Target: RNA polymerase sigma-70 domain-containing protein, from Bacillota; the sequence may be one domain of it: MAGFLSSLAFFIKQLSLLVSYVKNNAFPQPLSPSEEKYYLQRMAEGDLEARNLLIEHNLRLVAHIVKKFENTGEDQEDLISTGTIGLIKAIESFSEGKGTKLATYAARCIENEIFMSLDMHECNRMM
Starting binder, a nanobody, numbered sequentially along the chain: QVQLQESGGGLVQPGGSLRLSCAASGDVDSILSVGWYRQSPGKQRELVATINSAGMTKHVYSVKGRFTISRENAKNAWYLQMNSLKPEDTGVYYCHAAFVDLTESWGQGTQVTVSS

In silico complex, binder last:
Amino acid sequence: MAGFLSSLAFFIKQLSLLVSYVKNNAFPQPLSPSEEKYYLQRMAEGDLEARNLLIEHNLRLVAHIVKKFENTGEDQEDLISTGTIGLIKAIESFSEGKGTKLATYAARCIENEIFMSLDMHECNRMM
Amino acid sequence: QVQLQESGGGLVQPGGSLRLSCAASGDVDSILSVGWYRQSPGKQRELVATINSAGMTKHVYSVKGRFTISRENAKNAWYLQMNSLKPEDTGVYYCHAAFVDLTESWGQGTQVTVSS
Repeated sequence: MAGFLSSLAFFIKQLSLLVSYVKNNAFPQPLSPSEEKYYLQRMAEGDLEARNLLIEHNLRLVAHIVKKFENTGEDQEDLISTGTIGLIKAIESFSEGKGTKLATYAARCIENEIFMSLDMHECNRMM
Repeated sequence: QVQLQESGGGLVQPGGSLRLSCAASGDVDSILSVGWYRQSPGKQRELVATINSAGMTKHVYSVKGRFTISRENAKNAWYLQMNSLKPEDTGVYYCHAAFVDLTESWGQGTQVTVSS
């Protein structure tokens, strides 16, 4: 119960940060390659603060990807929520040494999550 | 750096068909997704259809069942097959590529006119 509420609070914080960054058109700069490598290693060792920092410094990917759907009639809050879930999954599942950059992997995970969610919405409406 | 070149636009009667093509040159491996946008007279540019690097597609409601986005990996080309065209489909159609580094590239656009 407490772990669920803590994860929900973090998720809501990320949504609030995303809205603020989009409104101000000012995203934090991406981590440098050395910073990214450092925090990825810390996360692999169980450091939750490193995980959270990696998520926060990649929120711009969610905003960028969601923007292409803004005039499609999809609910923007749903798109942002779904994209943020995709980012969190990507950060938690990323594996160094496969030749793919974190941002590339995360961007694909974010898009895939959004596309899967849109398909489920269409299925539910048809039922 | 990626450059996009659209082709296939033209004048067509209502109910007709057109196939738009978008050819990409340069570092195409950095492309996250490709989309077709259109700008109708007096309106903002809007998404029509998009396809991601996994081949999943999405079409906006107004064109679903009539338009189909696809890609041909061997040619680094993307297509929009437009069937059952209506006068409200008239506009300039742009190919758009999104990249993982938050950059994007647009083609110069191709005119589609649906009129009697």

Everything here is computed, not measured: the structures are predicted, and a model's score of the interface, rather than a binding assay, decides how each design ranks.

## N52R

The first design changes N52 to arginine in CDR2 of the binder, and it ranks worse than the parent, the best design so far, which at this point is the starting nanobody. In the parent, N52 is a small polar residue resting against F115 of the target. With R52 the model no longer settles on a reliable placement of the binder, so there are no new contacts to read. A likely reason is size and charge: arginine is much longer than asparagine and brings a positive charge to a spot that faces an aromatic ring. The parent stays as it was.

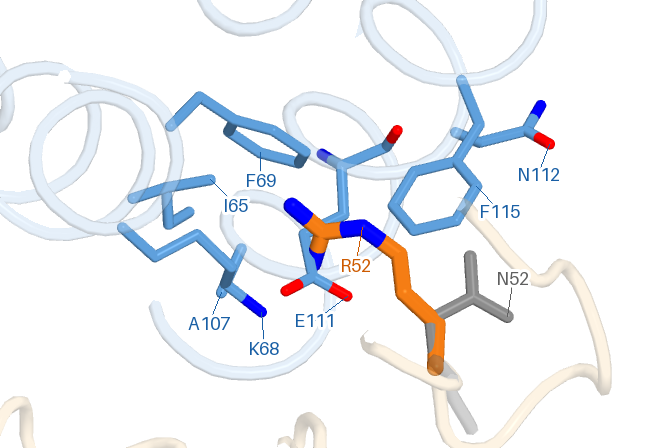
Close-up of N52R laid onto the parent's pose, with the old side chain in gray, the new one in orange and target residues including K68, E111, N112 and F115 in blue. These views use one predicted model apiece and draw its polar contacts as dashes; some don't hold up in repeat predictions, and the text doesn't count them.

## T57M

This design carries the mutation T57M, also in CDR2, and it ranks about level with the parent. T57 sits at the edge of the interface, where it only grazes the target's F115. M57 is longer and greasier, yet it makes just the same glancing approach to F115 and a similar one to D119. The extra hydrophobic surface probably finds too little to cover here to matter. The mutation is predicted to be harmless, but it is not carried forward.

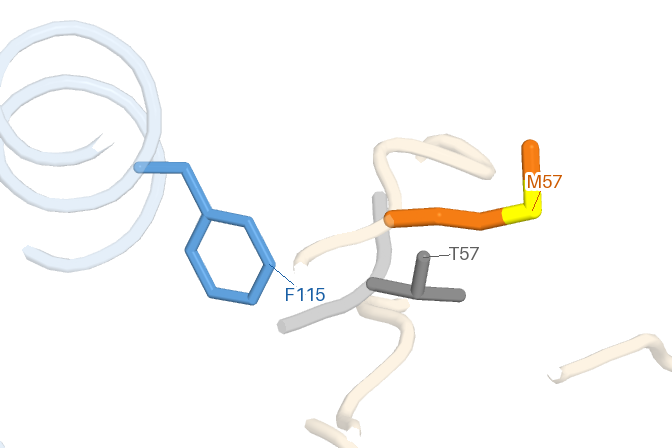
Close-up of T57M, showing F115 of the target.

## L102G

Here L102, in CDR3, becomes glycine, and the design is expected to lose affinity. The parent's L102 lies against R60, L61 and H64 of the target, making it one of the main hydrophobic contacts from this loop. Glycine has no side chain to put there, and the predicted complex loses its definition. The simplest inference is that the missing greasy surface is what hurts. The starting nanobody remains the parent.

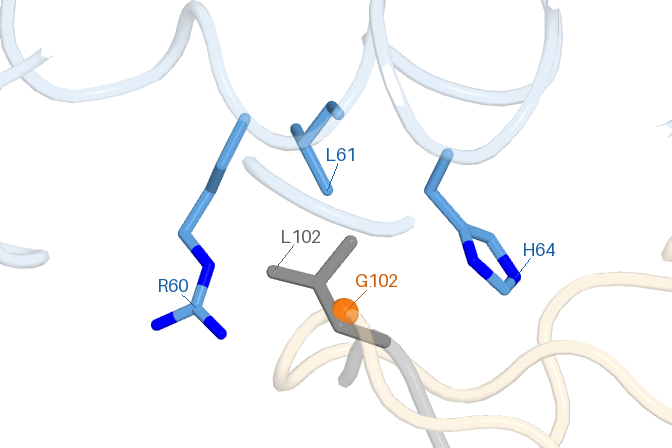
Close-up of L102G, showing R60, L61 and H64 of the target.

## T50V

The mutation T50V swaps one small CDR2 side chain for another of nearly the same size, and the design ranks lower than its parent. T50 packs against F115 of the target, a contact that valine should also be able to make. Instead, the model gives no dependable pose for V50. What valine lacks is the hydroxyl group, but the parent's contacts show no hydrogen bond from T50, so they do not explain the drop. The parent is unchanged.

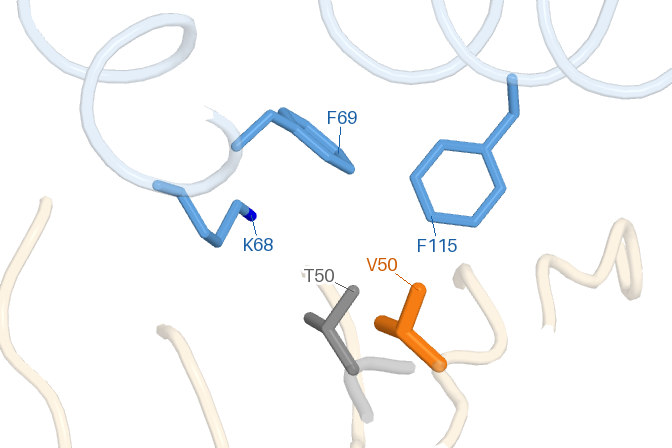
Close-up of T50V, showing K68, F69 and F115 of the target.

## S33Y

In this design S33, in CDR1, is replaced by tyrosine, a mutation predicted to be harmful. The parent's S33 is hydrogen-bonded to K68 and E111 of the target, a charged pair that a small polar residue can serve at close range. Tyrosine keeps a hydroxyl but places it at the end of a large aromatic ring, and the binder can no longer be positioned with confidence. Crowding is the probable cause. The parent keeps its serine.

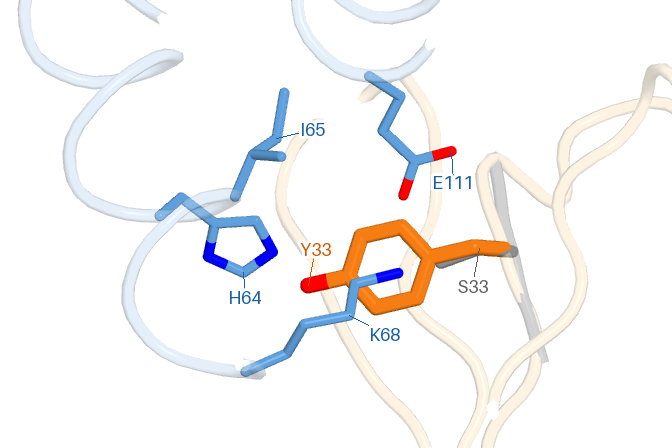
Close-up of S33Y laid onto the parent's pose, showing H64, I65, K68 and E111 of the target.

## L32M

L32, next door in CDR1, becomes methionine, and this design ranks worse. In the parent, L32 packs against I65, A107, R108 and E111 of the target. Methionine is hydrophobic too and of similar bulk, but its chain is unbranched and more flexible. That difference in shape may be enough to weaken the fit, although the variant's pose is too uncertain to show which contacts suffer. Leucine stays in the parent.

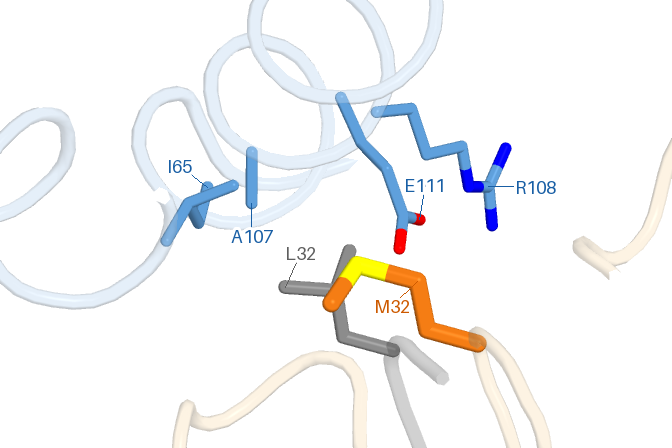
Close-up of L32M, showing I65, A107, R108 and E111 of the target.

## L102R

This design returns to L102 in CDR3 and makes it arginine; it too is expected to bind less well than the parent. The leucine's neighbors on the target are R60, L61 and H64. Arginine gives up a compact greasy side chain for a long charged one, and it brings that positive charge close to another, on R60. The model finds no trustworthy arrangement for it. Like the glycine at this position, arginine fails to replace the leucine's hydrophobic surface, which is the reading that fits both results. The parent does not change.

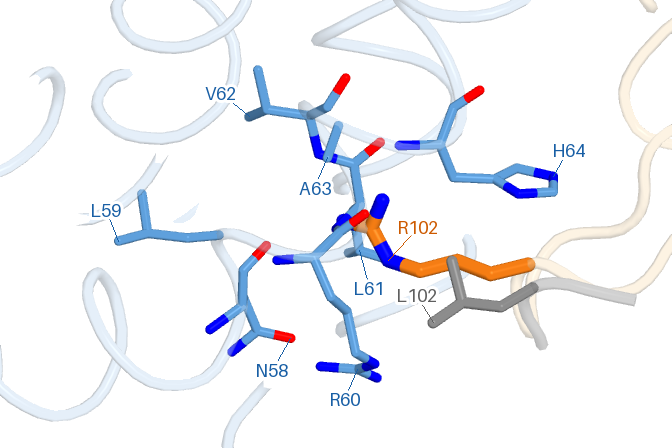
Close-up of L102R laid onto the parent's pose, showing the target stretch from N58 to H64, including R60 and L61.

## A98L

The mutation A98L enlarges a small CDR3 residue, and the design ranks better than the starting nanobody. A98 has no lasting contact with the target, while L98 comes just within reach of K68 and E111. Other changes accompany it: the binder's T50 now hydrogen-bonds to K68, and L102 reaches I65, while K58 loses its packing on F115. The new leucine itself touches little, so the gain may come from added hydrophobic bulk helping to settle its surroundings, though the contacts do not prove it. A98L is carried forward, and this design becomes the parent.

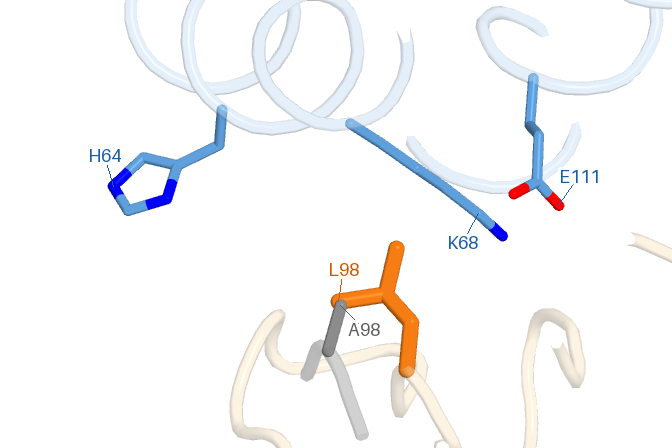
Close-up of A98L, showing H64, K68 and E111 of the target.

## L32A

With L98 in place, L32 is cut back to alanine, and the design ranks far worse than the new parent. In that parent, L32 packs against A107, R108 and E111 of the target. Alanine keeps the hydrophobic character but loses most of the side chain, and the predicted complex falls apart as a confident model. The inference is that the target's surface here needs filling, and a single methyl group is too small to do it. L32 is retained.

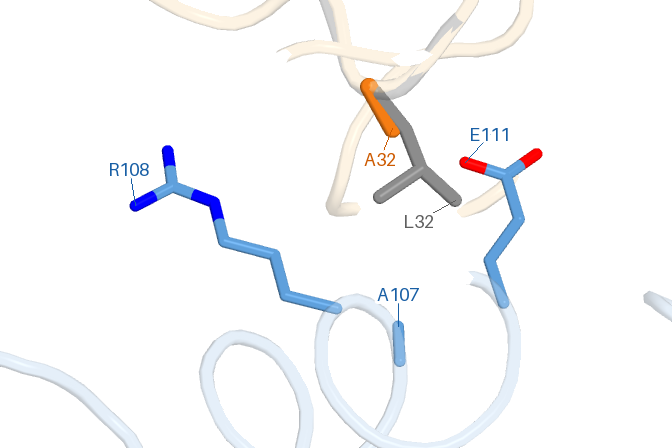
Close-up of L32A laid onto the parent's pose, showing A107, R108 and E111 of the target.

## L32M in the L98 parent

L32M is tried again, this time alongside L98, and again it is predicted to be harmful. Now the pose is clear enough to read. M32 still packs on A107 and R108 and gains I65, but gives up E111. Farther off, K58 of the binder loses its salt bridge with E122 and its packing on L118, turning instead to F115, where it packs and hydrogen-bonds to the backbone. Y37 also gains a hydrogen bond to the backbone of K68. Loss of the K58–E122 charge pairing may account for part of the decline. The parent stands.

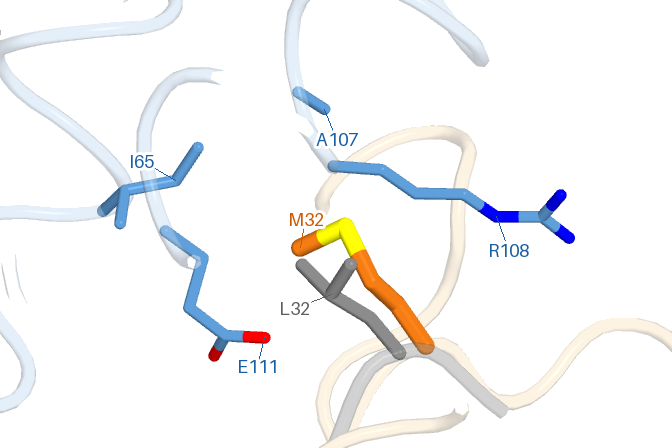
Close-up of L32M in the L98 parent, showing I65, A107, R108 and E111 of the target.

## D29S

D29, in CDR1, becomes serine, and the design ranks about the same as the parent. D29 hydrogen-bonds to the target's R108 through its backbone, not its acidic side chain. S29 only skims R108, and elsewhere K58 regains packing on F115. Since the aspartate's charge makes no listed contact with the target, it is unsurprising that removing it costs little. The mutation looks harmless, and the parent keeps D29.

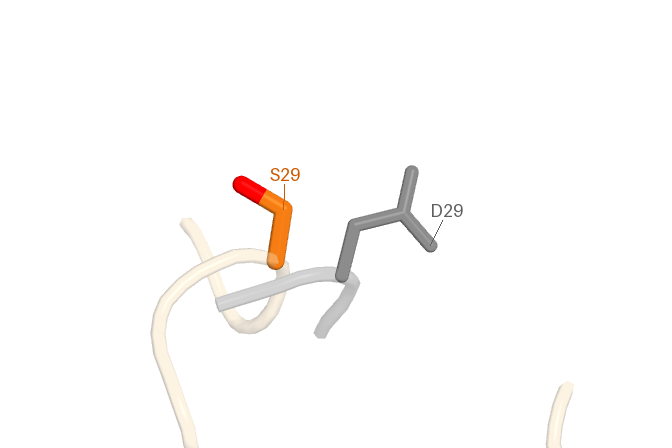
Close-up of D29S, in which no target residue is close enough to be drawn.

## S33T

This design makes the smallest of changes at S33, adding one methyl group to give threonine, and it is expected to reduce affinity sharply. The parent's serine hydrogen-bonds to K68 and E111 of the target. Threonine has the same hydroxyl, so chemistry alone would suggest a mild effect, yet the model loses its hold on the pose. As with tyrosine at this position, added bulk is the likeliest culprit, but the contacts do not explain why so small an addition should cost so much. Serine stays.

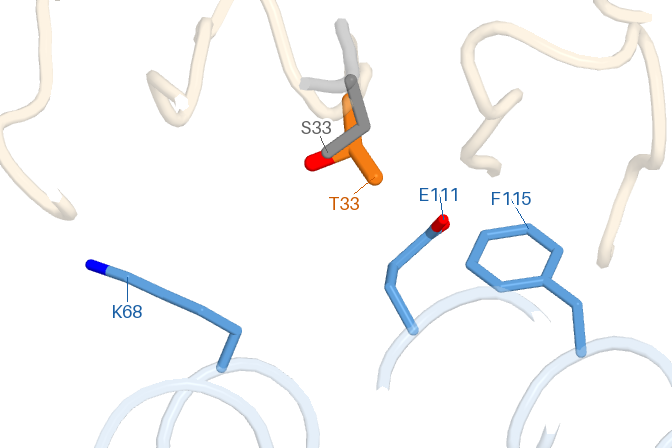
Close-up of S33T, showing K68, E111 and F115 of the target.

## L32W

L32 now becomes tryptophan, and the design falls far below the parent. The leucine it replaces packs on A107, R108 and E111 of the target. Tryptophan offers more hydrophobic surface, but as a broad, rigid ring system, and no convincing placement emerges. Taken with the alanine and methionine results, this suggests a site that wants leucine's particular size and shape rather than simply more or less grease. The parent carries on unchanged.

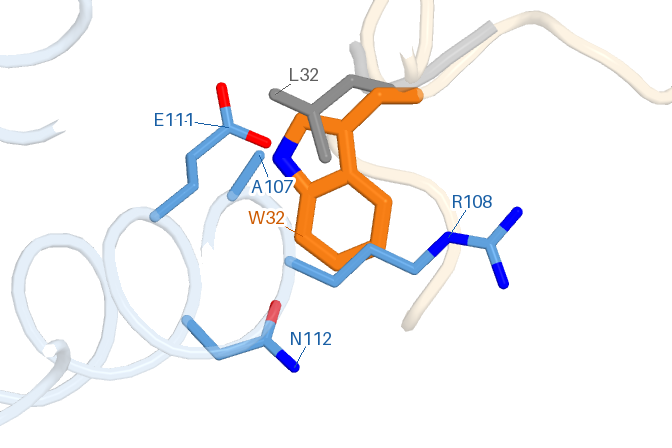
Close-up of L32W laid onto the parent's pose, showing A107, R108, E111 and N112 of the target.

## K58Y

The mutation K58Y, in CDR2, trades a positive charge for an aromatic ring, and the design ranks far better than its parent. K58 forms salt bridges with E74 and E122 of the target and packs on L118 and E122. Y58 gives up those charge pairings, but packs on F69, T72, E74 and L118 and hydrogen-bonds to E74. Nearby, L32 gains I65 and T50 gains F69. Tyrosine probably suits this mixed patch because it can cover greasy residues while still offering a polar group to an acidic one. K58Y joins A98L in the new parent.

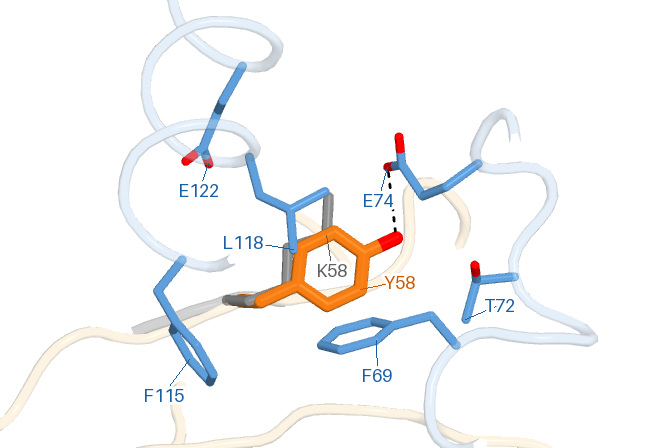
Close-up of K58Y, showing F69, T72, E74, F115, L118 and E122 of the target.

## S53Q

In this design S53, in CDR2, becomes glutamine, and its rank barely moves relative to the parent. S53 hydrogen-bonds to R108 of the target. Q53 is also polar, but longer, and it holds no steady contact with the target. The bond to R108 therefore seems to contribute little to the prediction. The mutation is neither helpful nor harmful, and S53 remains.

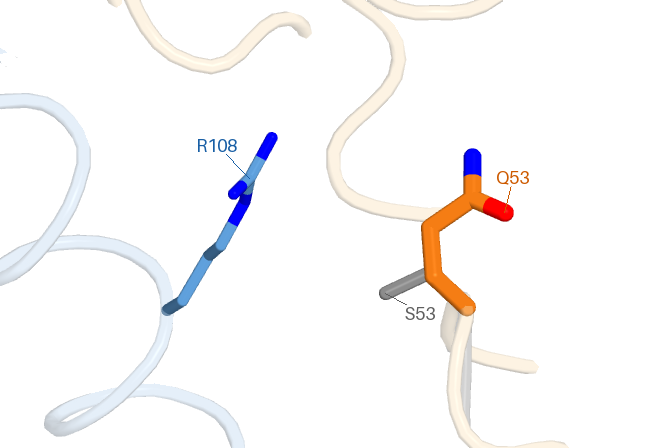
Close-up of S53Q, showing R108 of the target.

## The final design

The best design is the starting nanobody with A98L + K58Y. It ranks far better than the start, and the model is moderately confident in its interface.

Final binder: QVQLQESGGGLVQPGGSLRLSCAASGDVDSILSVGWYRQSPGKQRELVATINSAGMTYHVYSVKGRFTISRENAKNAWYLQMNSLKPEDTGVYYCHALFVDLTESWGQGTQVTVSS

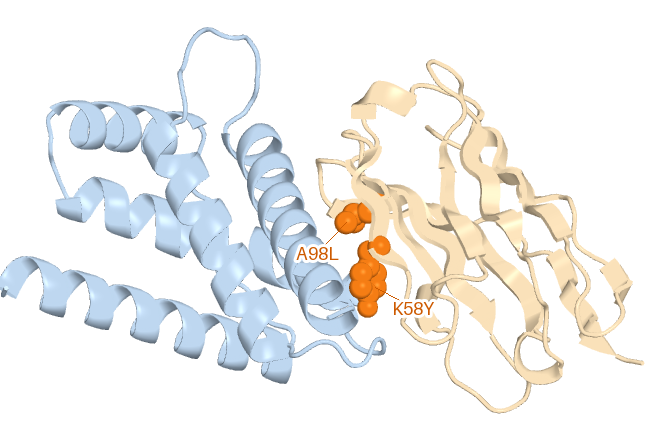
The whole final complex, with the target in pale blue, the binder in pale orange and the side chains that differ from the start as orange spheres.

## What this target wants from a binder

The predictions favor a binder that covers the hydrophobic residues of this surface and meets its charged ones with small or well-placed polar groups. L32 should stay leucine: it packs on I65, A107, R108 and E111, and smaller, larger and more flexible replacements all rank worse. L102 should stay hydrophobic against L61, H64 and I65, since neither glycine nor arginine serves. S33 should stay small and polar beside K68 and E111; even threonine is predicted to be costly.

In CDR2, position 58 favors tyrosine, an aromatic side chain with a polar end, over lysine, despite the lost salt bridges. T50 and N52 are best left alone near F115, though each rests on a single failed replacement in the starting design, and the T50V result lacks a clear explanation. At position 98, leucine is preferred to alanine, for reasons the contacts only partly show.

Positions 29, 53 and 57 tolerate the changes tried and seem to offer little to gain. What to avoid is extra bulk at S33, a long positive charge at N52 or L102, and any trimming of the leucines that fill the surface.